# Side-chain swaps in an antibody Fv against an archaeal thioredoxin-like protein

The starting design is an antibody Fv that sits on a thioredoxin-like fold domain-containing protein from Archaea, making contact through its heavy chain. All structures and binding effects here come from assessing computer-modelled interfaces, and none is measured.

Target: MRVSNDVLREIEITFFFTPDCESCEEVYEFIEENLERISTEIGVKVTLKPIEVFSHLSIAEELGIVAVPSILIGKRMIIGSKEKSELIDEIKEAIKEVVESE

Starting Fv: VH: QVQLVQSGAEVKKPGSSVKVSCKASGGLKFYLRIGWVRQAPGQGLEWMGVIYFMSGETDYPQRFQGRVTITADESTATAYMELRSLRSDDTAVYYCARLRLRNDGSITLLYWGQGTLVTVSS VL: DIQMTQSPSSLSASVGDRVTITCRASDMIDDALNWYQHKPGEAPKLLIYSADNLQTGVPSRFSGSGSGTDFTLTINNLQPEDFATYYCQQSYNYLFSFGGGTKVEIK

Folding the sequences together gives this model.
Amino acid sequence: MRVSNDVLREIEITFFFTPDCESCEEVYEFIEENLERISTEIGVKVTLKPIEVFSHLSIAEELGIVAVPSILIGKRMIIGSKEKSELIDEIKEAIKEVVESE
Amino acid sequence: QVQLVQSGAEVKKPGSSVKVSCKASGGLKFYLRIGWVRQAPGQGLEWMGVIYFMSGETDYPQRFQGRVTITADESTATAYMELRSLRSDDTAVYYCARLRLRNDGSITLLYWGQGTLVTVSS
Amino acid sequence: DIQMTQSPSSLSASVGDRVTITCRASDMIDDALNWYQHKPGEAPKLLIYSADNLQTGVPSRFSGSGSGTDFTLTINNLQPEDFATYYCQQSYNYLFSFGGGTKVEIK
Repeated sequence: MRVSNDVLREIEITFFFTPDCESCEEVYEFIEENLERISTEIGVKVTLKPIEVFSHLSIAEELGIVAVPSILIGKRMIIGSKEKSELIDEIKEAIKEVVESE
Repeated sequence: QVQLVQSGAEVKKPGSSVKVSCKASGGLKFYLRIGWVRQAPGQGLEWMGVIYFMSGETDYPQRFQGRVTITADESTATAYMELRSLRSDDTAVYYCARLRLRNDGSITLLYWGQGTLVTVSS
Repeated sequence: DIQMTQSPSSLSASVGDRVTITCRASDMIDDALNWYQHKPGEAPKLLIYSADNLQTGVPSRFSGSGSGTDFTLTINNLQPEDFATYYCQQSYNYLFSFGGGTKVEIK
């Protein structure tokens, strides 16, 4: 009999961007490169979902998106204009908060 | 992680055409731009043109205008380069590359496919 | 069209050497100049963009300089893995002209 608790919890990171955002491509790829390491360190499966803001204005208004790139993890919004190492650290902290709130 | 995978090697006769595919994965598909570069034996790198997936816009150097067509299938993130009226001096390795817009506004060929050998012989 | 002239076409060097490769544009391209490394059987690899910016993961022994029409790639303390062909490429317009290449060989 298989125990289903060997399936990792999945945490989705939502990445908000616009067509004219020069830094968004680089920041997205940086996060994407680090997903497997973050998943292994925390013990969850982390996935990345891009949302283009101008095609989803009602969602962006509801969430109060004021800058791009912005990263949503659970209820925490992270502004992606900070240093890359600080960004990864903040993403890890936000994921841990979601995991621990359960 | 960004990756480009090209179709396999081809042997063609003069006068025919060849169509090489390049499938992109990873990165933001919204910004996907694929260029093509070839290298004939003993020669340097040669730019062949680019397609911007979102707009379908293409740009070709004068020497290839009329002989090359670059197309894209946005749903599969695949670009195609077709070279017509092949000659023996079209024998080369053909690369696709994904263009990256840098934070300073410059454009680079950052990610490359593995290359596709096209041999044109009688 | 903007033509890119590289020199030398080839050079011989030893491990530990400092090598210098030059690239000249036929028209003003400001700092829109990239450098690539190409080894047989491999895809080209970006080294330098916008004349003097080092791509992530490229060793600091590589450096670029220049603006306008005259550009230089410098490799300090040449390593065995640096024996390759080097290409400059203008990105001033979407014709992306390449230089003719400089082959760096073991002396």

Numbering runs sequentially along each chain, without an antibody scheme.

In CDR-H1, heavy-chain L28, F30 and Y31 cover a largely hydrophobic target patch formed by F15, F17, P19, Y28 and P50. Beside it runs an acidic target helix, where E25 pairs with heavy-chain R33 and R98, and E29 with heavy-chain R100. This design is our first lead.

## Light-chain Q55D

Q55, in CDR-L2, has no lasting contact with the target. With Q55D in place, the mutant is predicted to roughly match the current lead. The aspartate makes no contact either, which probably explains the indifference. The swap is not kept.

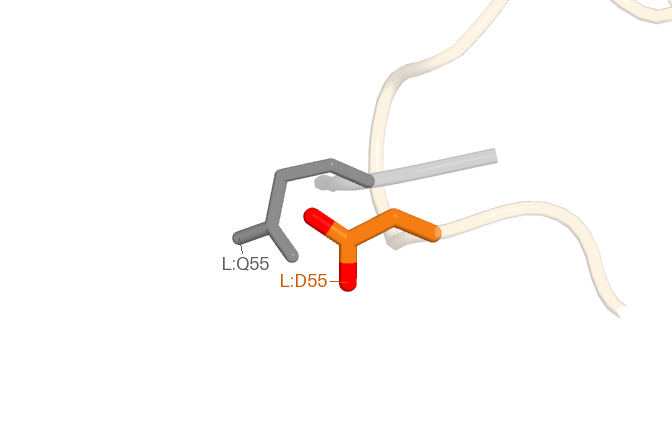
Light-chain Q55D, with no target residue close enough to draw; close-ups show old side chains in gray, new ones in orange and target residues in blue. Dashes in these pictures mark polar contacts in a single prediction; the text goes by what most predictions agree on, which may be fewer bonds.

## Heavy-chain L28Q and R100K

L28 rests against target F15, F17, Y28 and P50, while R100, in CDR-H3, lies along E25 and E26 and forms a salt bridge with E29. With these swaps, predicted affinity falls sharply, and no reliable pose emerges. A polar amide may suit the aromatic patch poorly, or lysine may not replace arginine's broad charged group. Both are dropped.

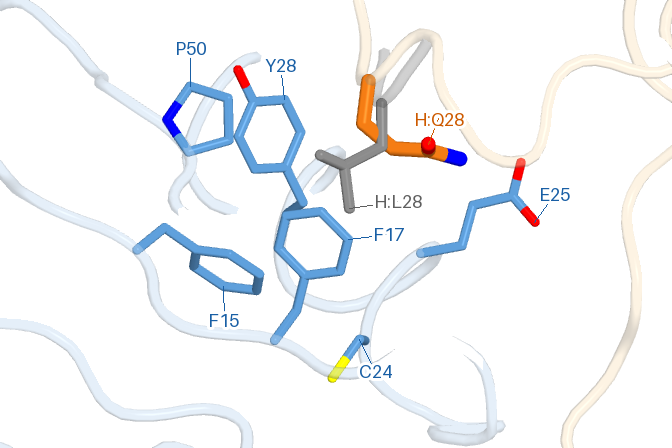
Heavy-chain L28Q overlaid on the lead's pose, near target F15, F17, Y28 and P50.

## Heavy-chain G26V and L101F

G26, in CDR-H1, only grazes target E32, and L101, in CDR-H3, leans on E22. Altered at both sites, the binder has a much looser predicted grip and cannot be placed with confidence. Either larger side chain could be responsible, and the lead stands.

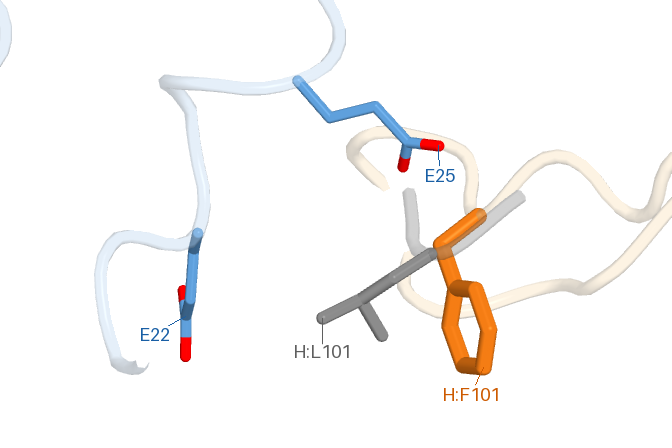
Heavy-chain L101F beside target E22 and E25.

## Heavy-chain Y31F and M54R

Y31 contacts target F17, P19, C24 and E25 and hydrogen-bonds to the T18 backbone. M54, in CDR-H2, has no regular target partner. For predicted binding, the pair is beneficial, and this mutant becomes the current lead.

F31 keeps F17, P19 and E25 without the hydrogen bond, while R54 makes no steady contact. Heavy-chain L28 now reaches target C24, R100 packs against E29, and the L101 backbone hydrogen-bonds to E25. Losing the hydroxyl may let the loops settle, or the added positive charge may favor an acidic target; the effects cannot be separated.

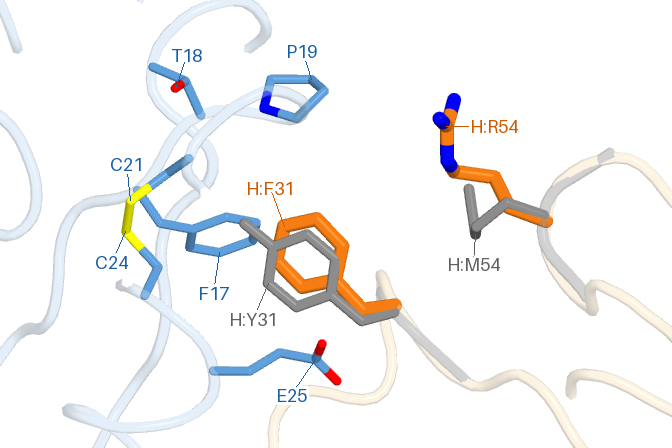
Heavy-chain Y31F and M54R, with target F17, T18, P19, C24 and E25.

## Heavy-chain G26Y

Here G26, which just brushes target E32, changes alone. The mutant is predicted to bind far more weakly than the current lead, with no dependable pose, and is discarded. Glycine's slight contact suggests a structural job: it may allow a backbone turn or close approach that tyrosine prevents.

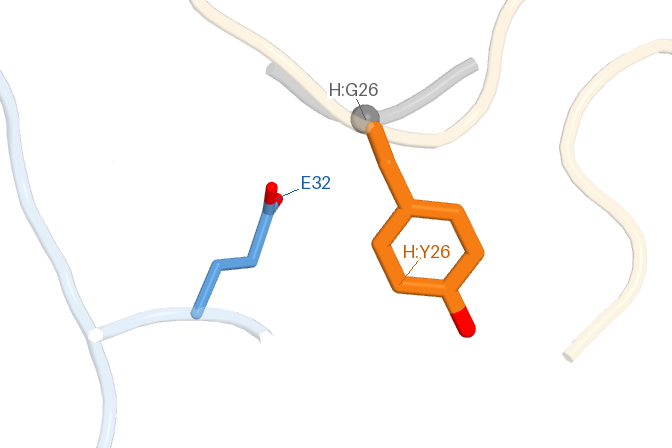
Heavy-chain G26Y near target E32.

## Heavy-chain F30Y and R33G

F30 lies against target F17, P19 and E52, and R33 pairs with E25. Introduced into the current lead, these swaps produce a large predicted loss in binding and leave the pose uncertain. The new hydroxyl may fit badly, or glycine may cost both a charge pair and loop rigidity. Neither is retained.

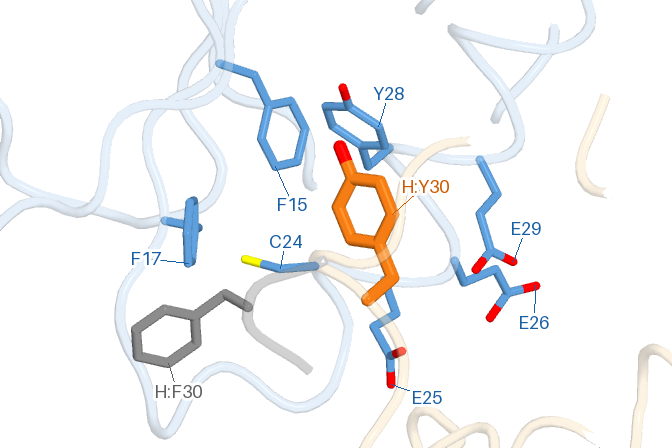
Heavy-chain F30Y overlaid on the lead's pose, with target residues including F15, F17, E25 and Y28.

## Heavy-chain G26F and R98L

G26 skims target E32, while R98, in CDR-H3, forms a salt bridge with E25. With both swaps in place, the binder is predicted to badly underperform the current lead, and no convincing pose is found. Leucine cannot pair with glutamate, but given G26Y, the ring at 26 could be enough to explain this. The lead stays.

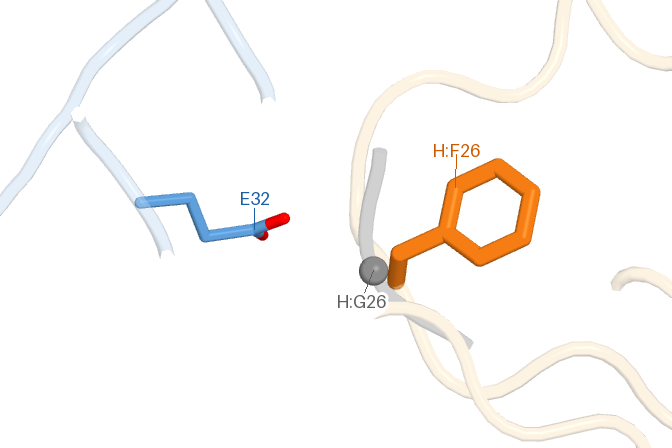
Heavy-chain G26F overlaid on the lead's pose, near target E32.

## Heavy-chain L28I

In the current lead, L28 touches target F17, C24, Y28 and P50. With L28I, predicted affinity rises, and the swap is carried forward. Isoleucine trades C24 for F15 and keeps the rest. It is equally hydrophobic but branches closer to the backbone, which seems to fit this aromatic patch better.

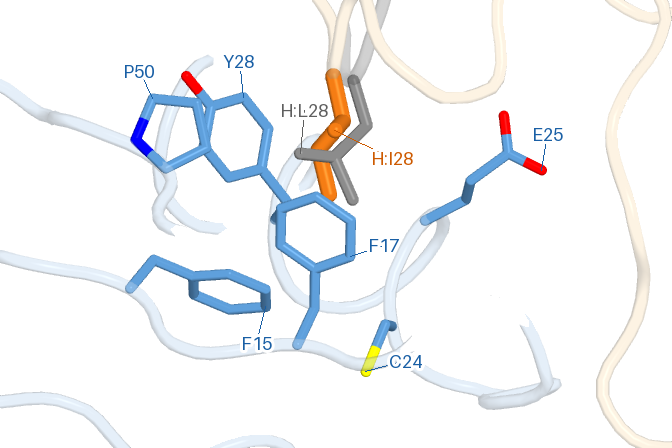
Heavy-chain L28I among target F15, F17, C24, Y28 and P50.

## Heavy-chain F31L and L99F

F31 sits against target F17, P19 and E25, and L99, in CDR-H3, hardly reaches E25. These swaps loosen the predicted grip considerably and are dropped. Both new residues keep their predecessors' contacts, but heavy-chain I28 loses target P50. Leucine may fill the space less well than a flat ring, or F99 may nudge the loops.

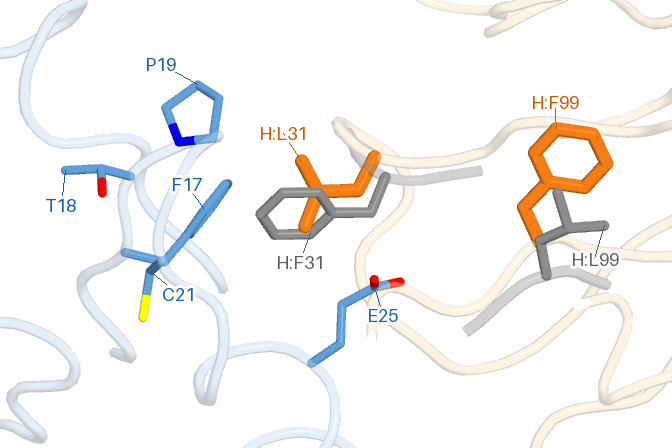
Heavy-chain F31L and L99F, with target F17, P19 and E25.

## Heavy-chain G26L and I28P

G26 lies at the edge of target E32, and I28 nestles among F15, F17, Y28 and P50. For predicted binding, this combination is severely detrimental, with no trustworthy pose. Removing a glycine and adding a proline both restrict the backbone, so either could distort CDR-H1. The lead is unchanged.

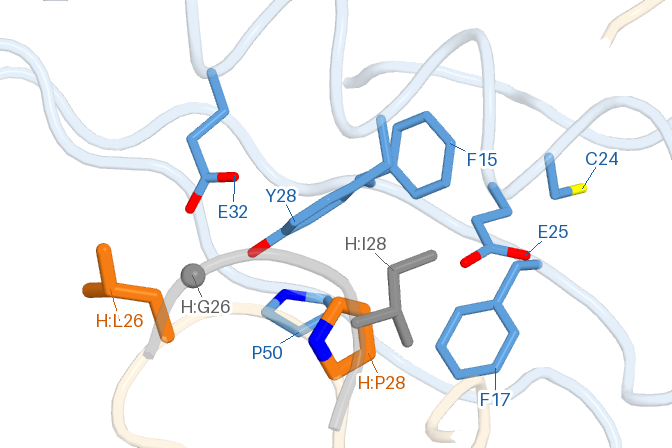
Heavy-chain I28P and G26L, with target F15, F17, Y28, E32 and P50.

## Heavy-chain L101S

L101 leans on target E22 and hydrogen-bonds to E25 through its backbone. The serine mutant is predicted to bind more strongly and takes over as the current lead. S101 gives up E22, keeps the backbone bond and adds a side-chain hydrogen bond to E25, while heavy-chain R100 gains a salt bridge with E26. A small hydroxyl plausibly suits these carboxylates better than a greasy side chain.

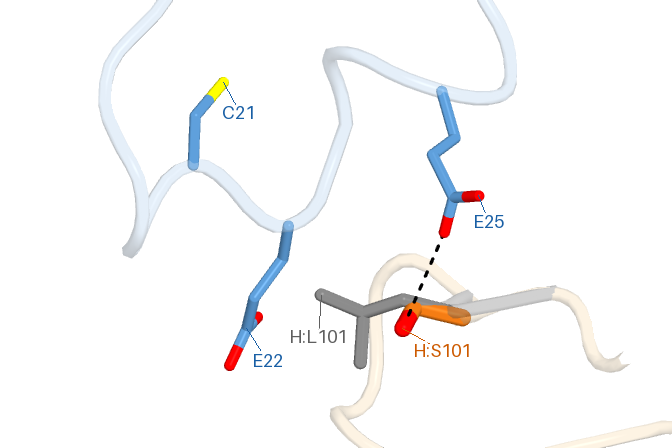
Heavy-chain L101S beside target C21, E22 and E25.

## Heavy-chain F31N

The F31 ring covers target F17, P19 and E25. Introduced into the current lead, F31N produces a large predicted loss in binding and is set aside. Asparagine only grazes P19, and its neighbors shift: heavy-chain I28 leaves P50 for C24 and E25, while R100 stops packing against E26 and replaces R33 in pairing with E25. A small polar residue probably leaves the hydrophobic surface poorly covered.

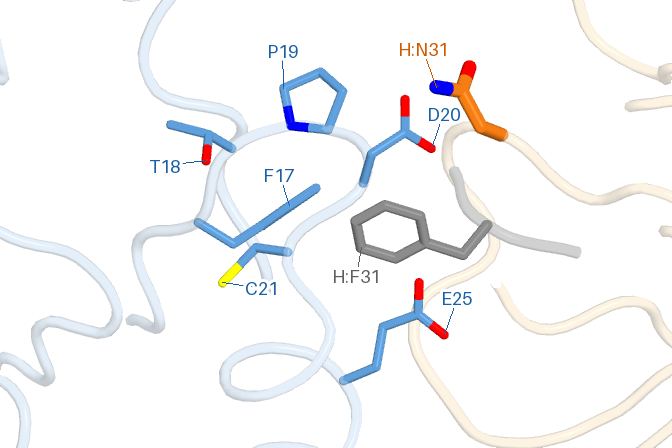
Heavy-chain F31N, with target F17, T18, P19 and E25.

## Light-chain D52S and Y94L

Neither D52 in CDR-L2 nor Y94 in CDR-L3 consistently touches the target. With both swaps in place, the binder is expected to perform about as well as the current lead. The replacements also stay clear of the target, a likely reason for the flat result, and are not kept.

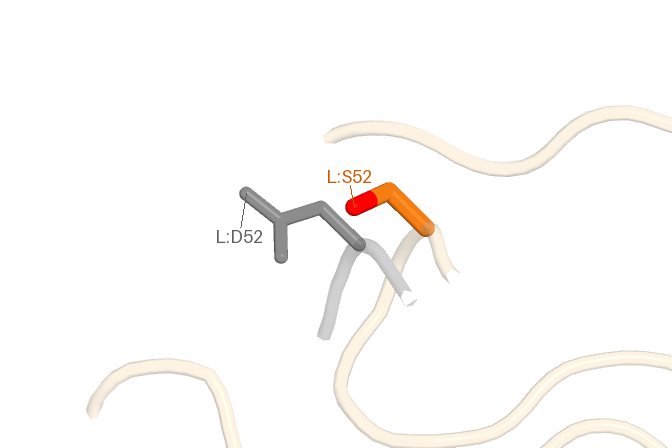
Light-chain D52S, with no target residue near enough to show.

## Heavy-chain Y52D and light-chain S91G

Heavy-chain Y52, in CDR-H2, and light-chain S91, in CDR-L3, both lack stable target contacts. With these swaps, predicted affinity rises, and the mutant becomes the current lead.

Neither new residue engages the target. Heavy-chain R100 leaves E26 and forms a salt bridge with E25, R33 loses its own, and N103 settles against E22. An indirect repositioning of CDR-H3 is possible, but the contacts do not really explain the gain or show which swap matters.

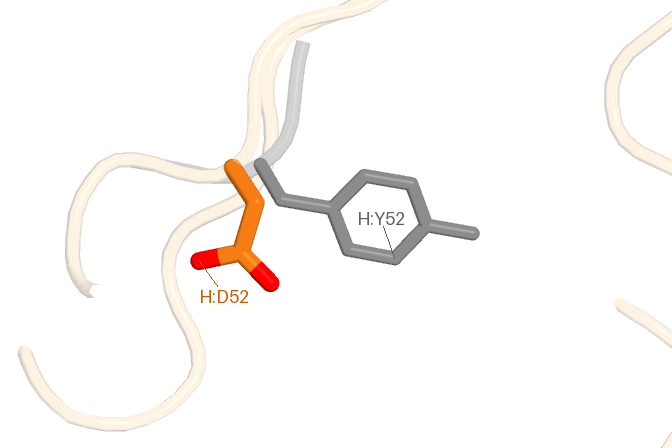
Heavy-chain Y52D, with no target residue within drawing range.

## Heavy-chain G26Q and R100N

G26 has only a glancing contact with target E32, whereas R100 now bridges E25 and E29. Altered by these swaps, the binder has a far looser predicted grip and no well-defined pose. Asparagine lacks arginine's reach and charge, but losing the glycine could be enough on its own. Both are dropped.

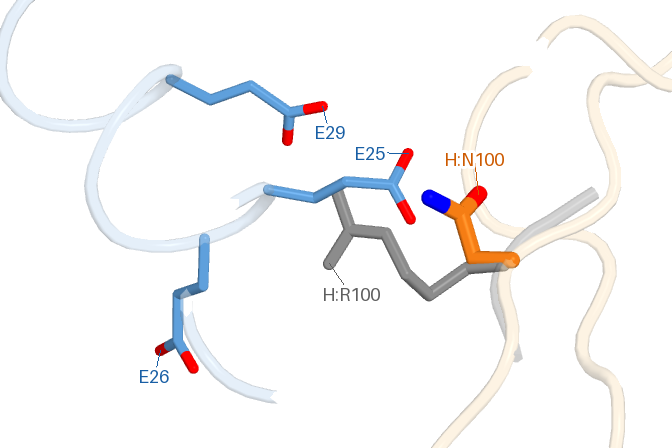
Heavy-chain R100N overlaid on the lead's pose, facing target E25, E26 and E29.

## Heavy-chain F31W

F31 still rests on target F17, P19 and E25. For predicted binding, F31W is strongly detrimental, so phenylalanine stays. Tryptophan touches the same residues, and the contacts leave the loss unexplained. Since smaller replacements also fare poorly, the site may need a close match in size and shape.

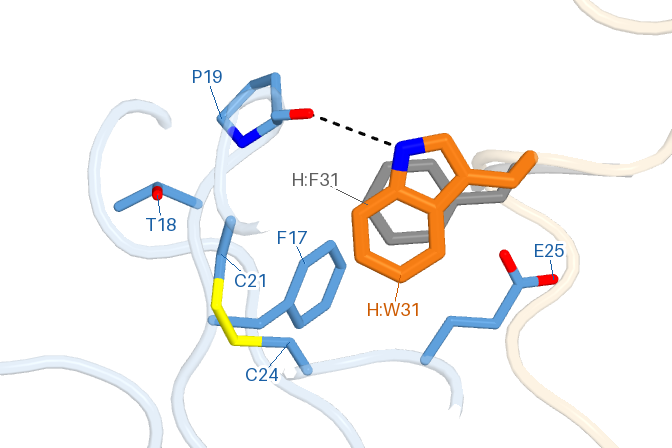
Heavy-chain F31W, with target F17, P19, C24 and E25.

## Heavy-chain G26K and N103R

G26 lightly touches target E32, and N103, in CDR-H3, sits against E22. This mutant is predicted to bind much more weakly than the current lead, has no credible pose and is not kept. Positive charges near glutamates look attractive, but any benefit may be swamped by losing the glycine, so N103R itself is hard to judge.

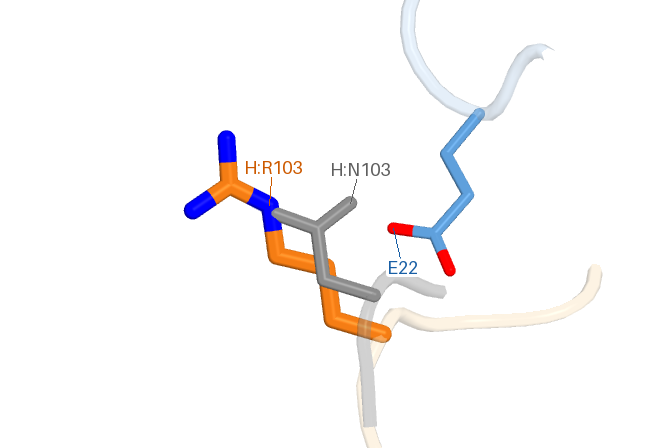
Heavy-chain N103R beside target E22.

## The final design and what the target wants

The best design carries heavy-chain L28I, Y31F, Y52D, M54R and L101S, plus light-chain S91G. It is predicted to bind far better than the start, with a confidently modelled interface.

Final Fv: VH: QVQLVQSGAEVKKPGSSVKVSCKASGGIKFFLRIGWVRQAPGQGLEWMGVIDFRSGETDYPQRFQGRVTITADESTATAYMELRSLRSDDTAVYYCARLRSRNDGSITLLYWGQGTLVTVSS VL: DIQMTQSPSSLSASVGDRVTITCRASDMIDDALNWYQHKPGEAPKLLIYSADNLQTGVPSRFSGSGSGTDFTLTINNLQPEDFATYYCQQGYNYLFSFGGGTKVEIK

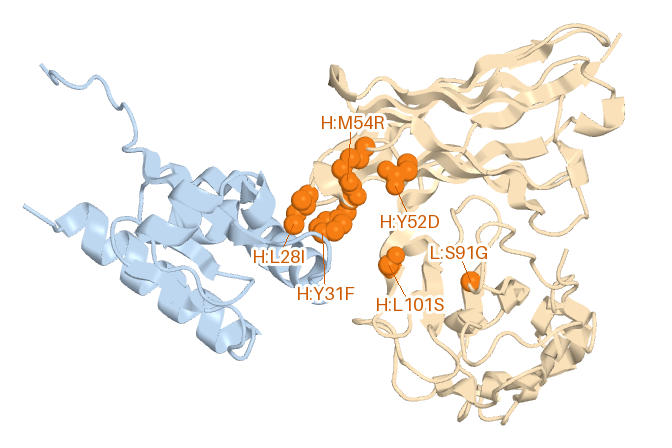
The whole final complex, with the target in pale blue, the binder in pale orange and side chains that differ from the start as orange spheres.

The predictions favor well-fitted hydrophobic side chains in CDR-H1: heavy-chain I28 against target F15, F17, Y28 and P50, F30 against F17, P19 and E52, and F31 against F17, P19 and E25. At 31, asparagine and tryptophan each do much worse than phenylalanine.

Along the acidic surface, they favor positive and polar partners. Heavy-chain R100 pairs with target E25 and E29, Y111 hydrogen-bonds to E29, and N103 meets E22. R100 is never swapped alone, so its importance is inferred mainly from contacts. Serine is preferred to leucine at heavy-chain 101, although its hydrogen bonds are not among the final model's contacts.

At the rim, heavy-chain V2 rests on target E29, and the Q1 and G27 backbones hydrogen-bond to E32. The predictions favor keeping the neighboring heavy-chain G26, since every mutant replacing it loses a confident pose, though only tyrosine is tested alone. They argue against bulk there, against polar or oversized residues on the hydrophobic patch, and against assuming that a residue with little contact is free to change.